The target was phosphoglycerate kinase from Stenotrophomonas, possibly a single domain of it.

Target sequence: MGLDMFAGKTRKDVVDNTAVPIMEWRKHPDLHGYMQALYASRSGCKDPMKFNKKPLFLSRQDLEDLRQAVLSGQLPKTEGHFFGESLPEEQHFDLIFIDGACRLIDQGWNVFYDSWW

Starting nanobody, numbered sequentially rather than by an antibody scheme: QVQLQESGGGLVMTGGSLRLSCAVSGRTYGIAYRAWFRQAPGKEREFVSGMSILRDYTYSADSVKDRFTISRDKTKNTVYLQMNSLKPEDTAVYYCAASPFYDDDWEESDEVYSYWGQGTQVTVSS

Predicted starting complex, target first:
């Protein structure tokens, strides 16, 4: 068991069984840590365990901020039980995600991140 | 890094068959699409056939859909292109491609694909 991460799209403002998967990562804890921090800042909930299996919707601005963090090497160094370690090659996958997610938002989709750990 | 390697190209007579293979190495988790493109001399690269790994379906260009079949060996992370009833106009360099991002509106566009093999030559002689 370990950190499983995915993104999806939906036309709704909630995630249900009509959501469509769009990308997956595994054991990329520094991206997860970024998403956890974003979730905490919005929800006021600082307990990382409450982010497990909680979808986080991402705005276009959120994605541009994430792009800047990825390009500048500023994803938070993140640890957790069986989270593994983020590898340099993950940057390319993160940028592909950001580009694709921005296109989907421009087409009227809502994009979210979710994880299971 | 994700690396793709084609094999199985060669010379074949009109009406013959070939099977191309595309192996992926490096990070193989999280690949949403695998596809084949081809480029004949003096022509633009064109889509041939593809497979959504994430959504588990296949799709092919109209010009080949009755003759070419894409398939996958899940245990080896290898995708195949079975090419039957080959014609001289099928002569091209065949490339395999992959994308980690699912975007069904653009799956036939080479711009969606982030990783590319070096290509394998297929020559169909009369």
């Amino acid at each position: 068991m370990g950190l499983d991460m995915f993104a999806g799209k939906t036309r709704k403002d909630v995630v249900d069984n009509t959501a469509v998967p769009i990308m997956e990562w595994r054991k990329h804890p520094d991206l997860h840590g970024y998403m956890q921090a974003l979730y905490a800042s919005r929800s006021g909930c600082k307990d990382p365990m409450k982010f497990n299996k909680k979808p986080l919707f991402l705005s276009r601005q959120d994605l541009e901020d994430l792009r800047q963090a990825v390009l500048s090497g500023q994803l938070p160094k993140t640890e957790g039980h069986f989270f593994g370690e983020s590898l340099p090659e993950e940057q390319h996958f993160d940028l592909i995600f950001i580009d694709g997610a921005c296109r989907l938002i421009d087409q009227g989709w809502n994009v979210f991140y979710d994880s299971w750990w | 890094q994700v690396q793709l390697q084609e094999s199985g190209g060669g010379l074949v007579m009109t009406g013959g068959s070939l099977r191309l293979s595309c192996a992926v190495s490096g990070r193989t988790y999280g690949i949403a699409y695998r596809a084949w493109f081809r480029q004949a001399p003096g022509k633009e690269r064109e889509f041939v056939s593809g497979m959504s790994i994430l959504r588990d379906y296949t799709y092919s260009a109209d010009s080949v859909k009755d003759r070419f079949t894409i398939s996958r060996d899940k245990t080896k992370n290898t995708v195949y292109l079975q090419m039957n009833s080959l014609k001289p106009e099928d002569t091209a360099v065949y490339y395999c491609a992959a994308s980690p991002f699912y975007d069904d509106d653009w799956e036939e566009s080479d711009e969606v694909y982030s990783y590319w093999g070096q290509g394998t030559q297929v020559t169909v002689s009369s």

All structures and effects on binding described here were predicted by computation, not measured.

## Mutant 1: position 114

Replacing the binder's Ser114 with Asn made no appreciable difference to predicted complex formation. Both small polar side chains rested against target Ile96 from this CDR3 position, which may be why they behaved alike. Binder Arg55 picked up a contact with target Val20, but the starting design remained the current lead.

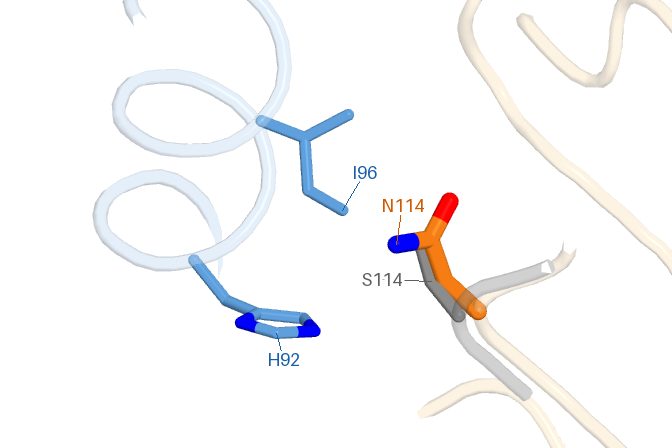
Ser114 to Asn near target His92 and Ile96, with the old side chain gray, the new one orange and target residues blue. Here and below, any dashes link polar atoms that lie close in one sampled model; the text counts only contacts that most of the models share.

## Mutant 2: position 34

Arg34 to Met, in CDR1, registered as probably neutral for predicted affinity. Neither side chain made a lasting contact with the target, so the lost charge had no evident partner there. A few contacts shifted elsewhere, and the replacement was not kept.

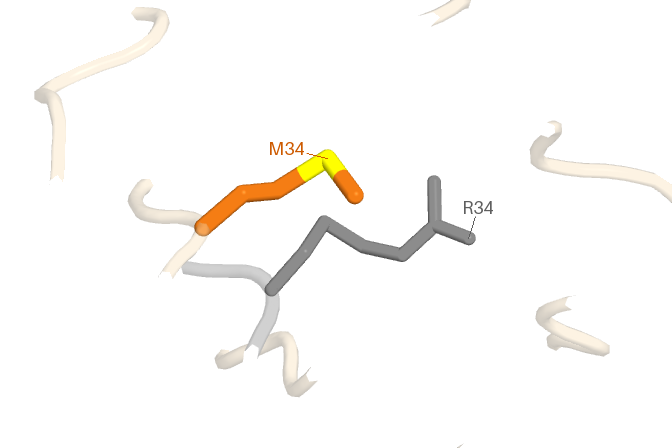
Arg34 to Met, with no target residue near enough to be drawn.

## Mutant 3: position 100

In terms of predicted binding, Pro100 to Tyr in CDR3 was an improvement over the current lead. Proline had touched target Met23, Phe93 and Ile96, whereas tyrosine lay against Phe93 alone. Binder Val2 and Leu54 also gave up contacts. A favorable pairing of aromatic rings may have outweighed these losses, or removing the rigid proline may have let the loop settle. This mutant became the current lead.

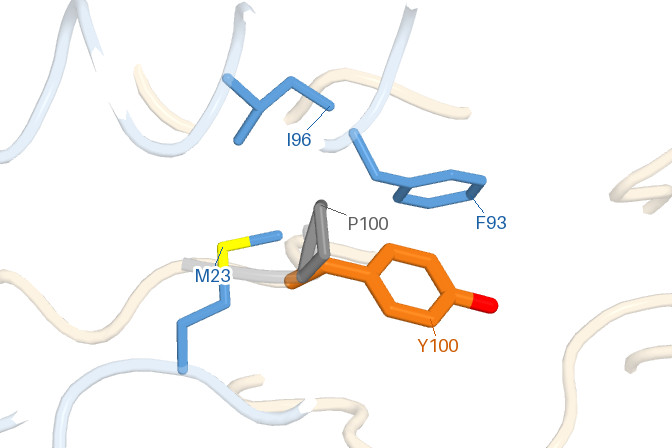
Pro100 to Tyr beside target Met23, Phe93 and Ile96.

## Mutant 4: positions 28, 32, 53 and 114

Thr28 to Ile and Ala32 to Gln in CDR1, Ile53 to Asn in CDR2, and Ser114 to Asn together brought a gain in predicted complex formation. Positions 28 and 53 had no stable target contact before or after. Gln32 now grazed target Ile22 and Met23, and Asn114 sat against target Ile96, which serine had only brushed in the current lead.

Elsewhere, binder Tyr29 reached target Glu24, binder Phe101 reached target Ala101, and binder Arg55 traded packing against target Pro21 for a hydrogen bond to its backbone. No single replacement could be credited, and all four were carried forward.

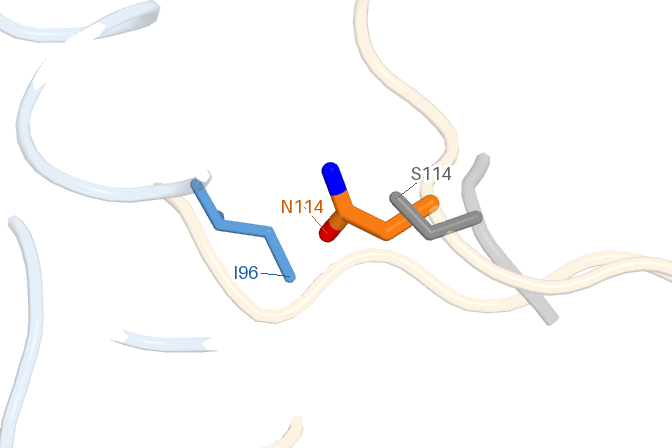
Ser114 to Asn beside target Ile96.

## Mutant 5: positions 34 and 106

Arg34 to Met with Trp106 to Glu was expected to leave affinity about the same. Position 34 again had no steady partner, and in CDR3 the glutamate skimmed target Gln107 just as tryptophan had. The large ring apparently contributed little there. Neither replacement was retained.

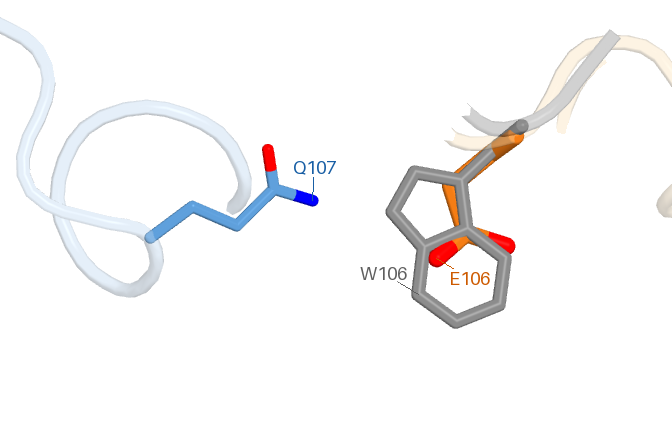
Trp106 to Glu near target Gln107.

## Mutant 6: positions 27, 29, 100 and 111

For predicted binding, combining Arg27 to Asp, Tyr29 to Ala, Tyr100 to Leu and Glu111 to Gly was a large step backward. The mutant could not be placed reliably on the target, so only the old contacts offered clues.

In CDR1, Arg27 had formed a salt bridge with target Glu90, hydrogen-bonded to the backbone of target Glu24 and leaned on target Phe93. Tyr29 had covered target Glu24, Trp25 and Arg26, while Glu111 in CDR3 had scarcely reached target Arg103. Aspartate would plausibly repel Glu90, and alanine could not fill the space of a ring, but the blame could not be divided. The current lead stood.

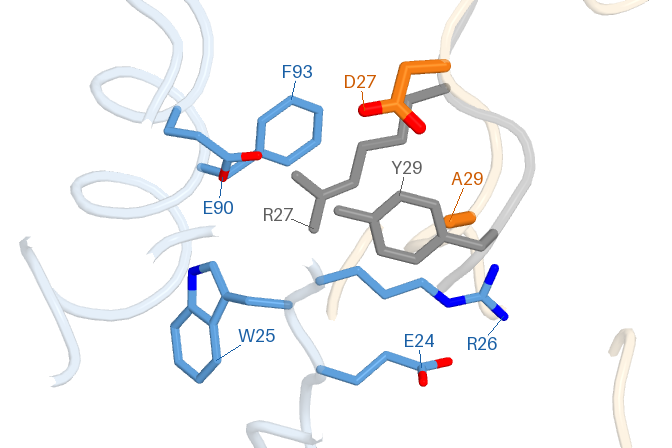
Arg27 to Asp and Tyr29 to Ala, overlaid on the earlier design's pose, with target Glu24, Trp25, Arg26, Glu90 and Phe93.

## Mutant 7: positions 27 and 100

Arg27 to Ser with Tyr100 to Leu caused a large loss in modelled complex formation. The short, neutral serine kept none of arginine's contacts, while leucine lay against target Phe93 and Ile96. Binder Tyr29 shifted from target Glu24 toward Glu90 and Phe93, and binder Gly30 lost its backbone hydrogen bond to Glu24. This suggested that Arg27 helped position CDR1, and the mutant was dropped.

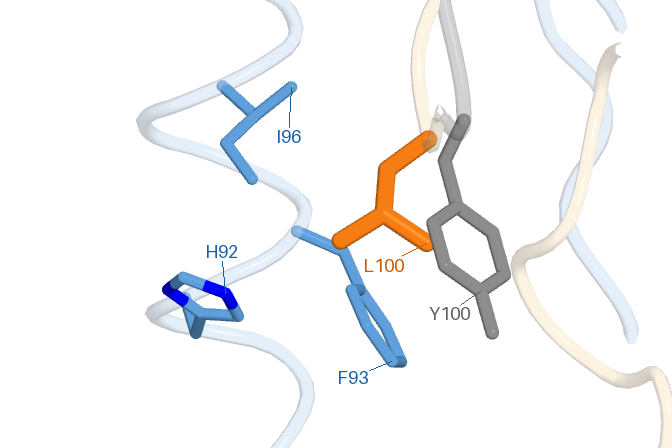
Tyr100 to Leu near target His92, Phe93 and Ile96.

## Mutant 8: position 100

Tyr100 to Leu alone signalled a loss of predicted affinity and was not kept. Leucine touched target Ile96 as well as Phe93, but binder Tyr115 came off Phe93 and binder Tyr29 came off target Glu24. A flat ring may support the surrounding packing better than a branched side chain. The milder loss than in mutant 7 implied that Arg27 to Ser had done harm of its own.

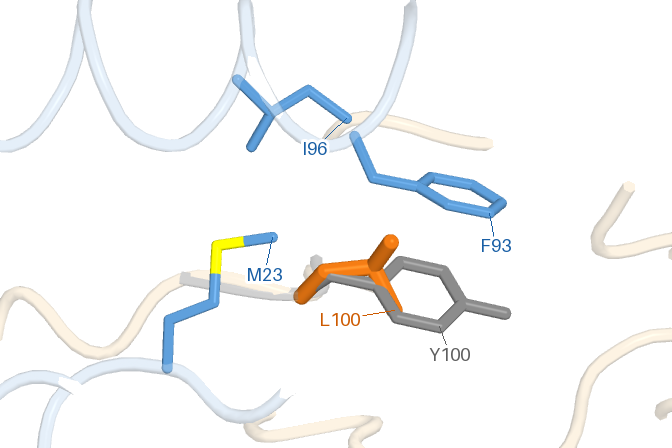
Tyr100 to Leu with target Met23, Phe93 and Ile96.

## Mutant 9: positions 101 and 102

In expected binding, Phe101 to Ile with Tyr102 to Lys fell far behind the current lead, and no dependable bound arrangement emerged. Phe101 had occupied a largely hydrophobic site formed by target Ile22, Met23, Phe97, Gly100, Ala101 and Leu104. Tyr102 had covered target Val20 and Ile22, with a hydrogen bond between its backbone and that of Ile22.

Isoleucine may have underfilled the site, and a charged lysine probably suited the nonpolar strand poorly. Both CDR3 aromatics stayed.

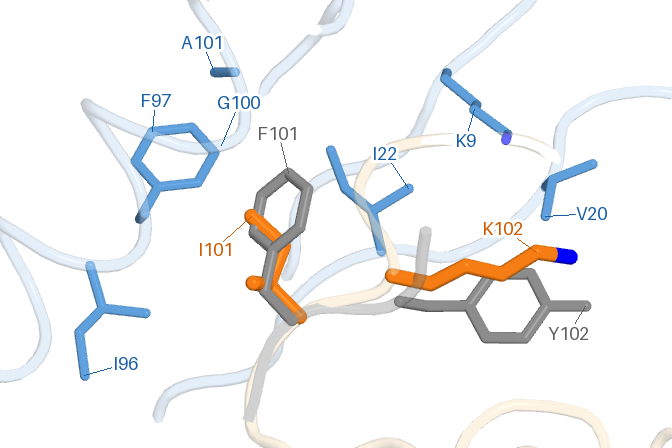
Phe101 to Ile and Tyr102 to Lys among target residues including Val20, Ile22, Phe97, Gly100 and Ala101.

## Mutant 10: positions 54, 55, 101 and 115

Leu54 to Val, Arg55 to Tyr, Phe101 to Trp and Tyr115 to Gln together pointed to a large drop in computed affinity. In CDR2, position 54 had no steady contact either way, and Tyr55 lacked arginine's hydrogen bond to target Pro21. In CDR3, Gln115 kept a hydrogen bond to target His92 but lost the ring's packing against His92 and Phe93.

Trp101 retained most of phenylalanine's neighbors, yet the salt bridges from binder Asp103 to target Arg103 and from binder Asp104 to target Lys9 disappeared. The bulkier ring might have displaced the loop, though it was not tested alone. The mutant was discarded.

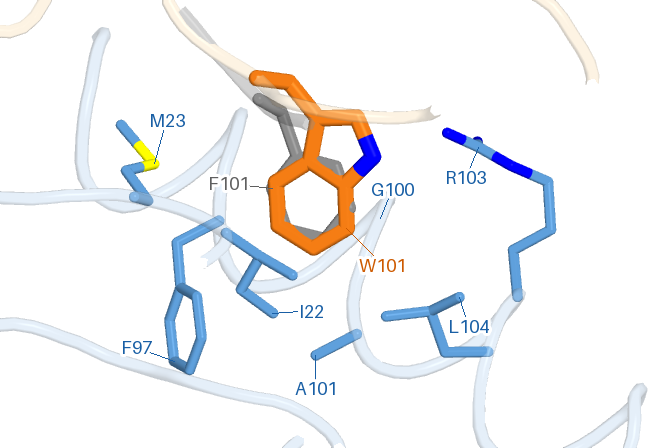
Phe101 to Trp among target Ile22, Met23, Phe97, Gly100, Ala101, Arg103 and Leu104.

## Mutant 11: positions 99 and 106

Ser99 to Ala with Trp106 to Arg, both in CDR3, produced a gain in predicted complex formation. Position 99 did not steadily engage the target in either form. Arg106 lay against target Arg103, whereas tryptophan had only grazed target Gln107.

Arginines can stack, but their like charges also repel, so the contacts did not clearly explain the gain. Alanine could also have influenced the loop's shape. Both replacements entered the current lead.

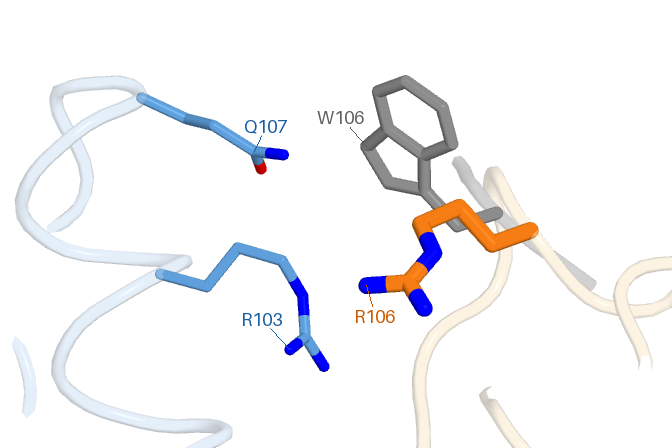
Trp106 to Arg near target Arg103 and Gln107.

## Mutant 12: positions 100 and 105

In terms of modelled binding, Tyr100 to Leu with Asp105 to Glu was a major setback. The longer acid in CDR3 made only glancing contact with target Gln107 and Trp109. Leucine still met target Phe93, but binder Tyr115 no longer did, and binder Arg27 lost its hydrogen bond to target Glu24. The current lead was unchanged.

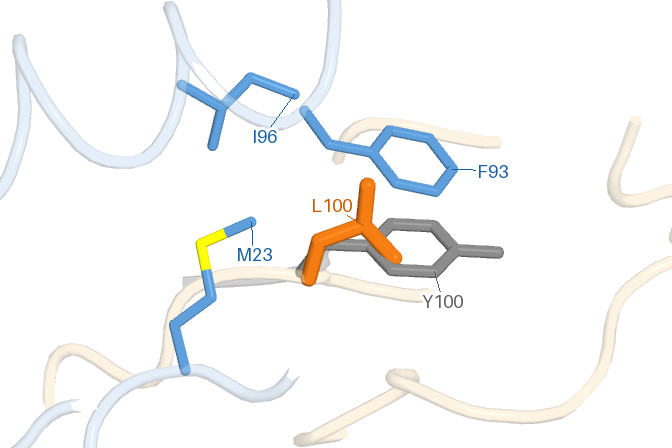
Tyr100 to Leu beside target Met23, Phe93 and Ile96.

## Mutant 13: positions 100 and 114

Tyr100 to Leu with Asn114 to Asp led to a steep loss in predicted complex formation. Asp114 hardly reached target Ile96, perhaps because a charge is unwelcome beside a nonpolar side chain. However, binder Arg27 and Tyr115 lost the same contacts as in mutant 12, casting suspicion on the shared leucine. Neither replacement was adopted.

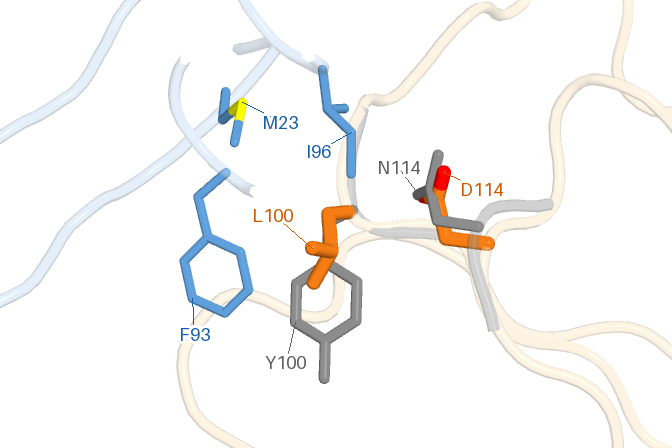
Tyr100 to Leu and Asn114 to Asp with target Met23, Phe93 and Ile96.

## Mutant 14: position 100

Tyr100 to Leu, now made alone in the lead carrying Ala99 and Arg106, registered as a large loss of predicted affinity. Binder Arg27 and Tyr115 again lost those contacts, and binder Arg106 no longer packed against target Arg103. Leucine was thus sufficient for a severe decline, so the preceding two mutants said little about Glu105 or Asp114. Tyr100 was retained.

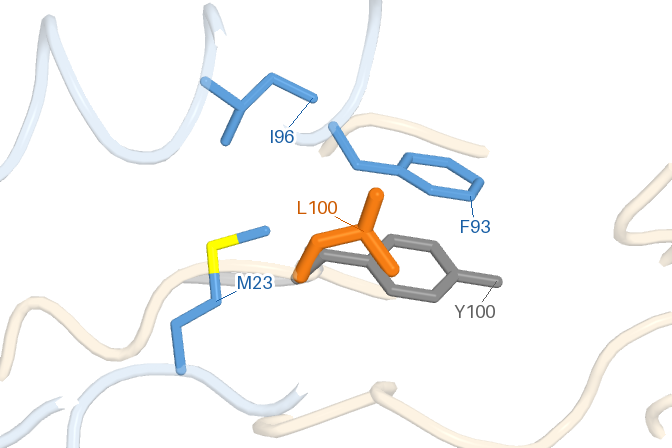
Tyr100 to Leu next to target Met23, Phe93 and Ile96.

## Mutant 15: positions 106 and 115

For expected binding, Arg106 to Tyr with Tyr115 to Ile was a step backward from the current lead. Tyr106 left target Arg103 and merely brushed target Gln107. Ile115, lacking both ring and hydroxyl, lost the hydrogen bond to target His92 and the packing against His92 and Phe93. Either replacement could have been responsible, and neither was kept.

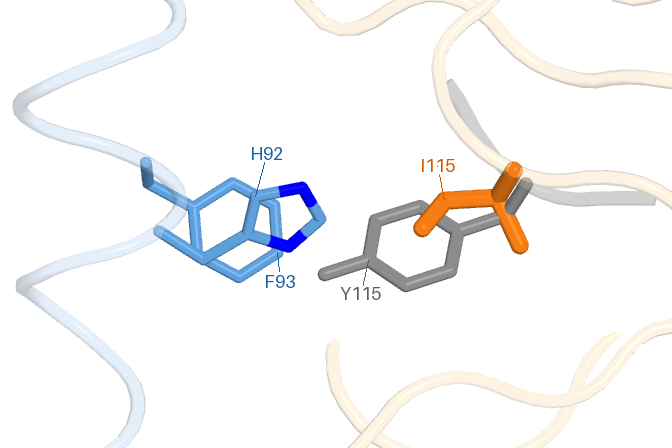
Tyr115 to Ile near target His92 and Phe93.

## What the predictions favored

The best design was mutant 11, with far better predicted binding than the start and a confidently modelled interface. It carried Thr28 to Ile, Ala32 to Gln, Ile53 to Asn, Ser99 to Ala, Pro100 to Tyr, Trp106 to Arg and Ser114 to Asn.

Final sequence: QVQLQESGGGLVMTGGSLRLSCAVSGRIYGIQYRAWFRQAPGKEREFVSGMSNLRDYTYSADSVKDRFTISRDKTKNTVYLQMNSLKPEDTAVYYCAAAYFYDDDREESDEVYNYWGQGTQVTVSS

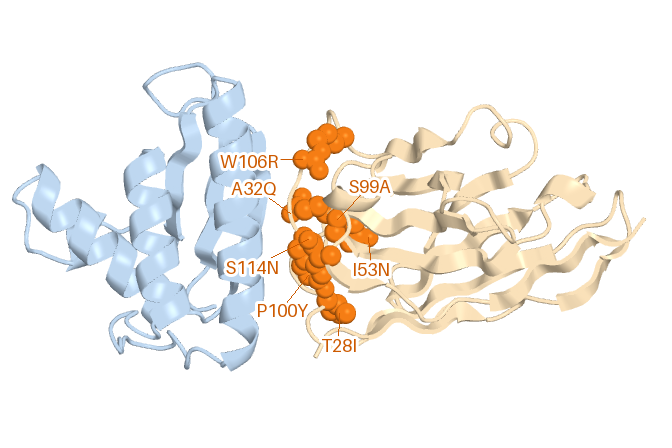
The whole final complex, with the target pale blue, the binder pale orange and side chains that differ from the start as orange spheres.

The predictions favored surrounding target Phe93 with binder Arg27, Tyr100 and Tyr115. Tyrosine at 100 had the firmest support, having beaten both proline and leucine in single replacements. Position 27 appeared to need a long positive side chain reaching target Glu90, and position 115 a ring able to hydrogen-bond to target His92.

On evidence from combined replacements, the predictions also favored binder Phe101 in the hydrophobic site between helix and strand, with binder Tyr29 and Tyr102 along the target's strand residues. The best design kept acids at 103 and 104 opposite target Arg103 and Lys9. Its Arg106 and Asn114 added packing, though their individual benefit was unproven, and position 34 tolerated methionine.

The clearest thing to avoid was leucine at binder position 100, followed by combinations that removed Arg27 or altered the aromatics at 29, 101, 102 and 115.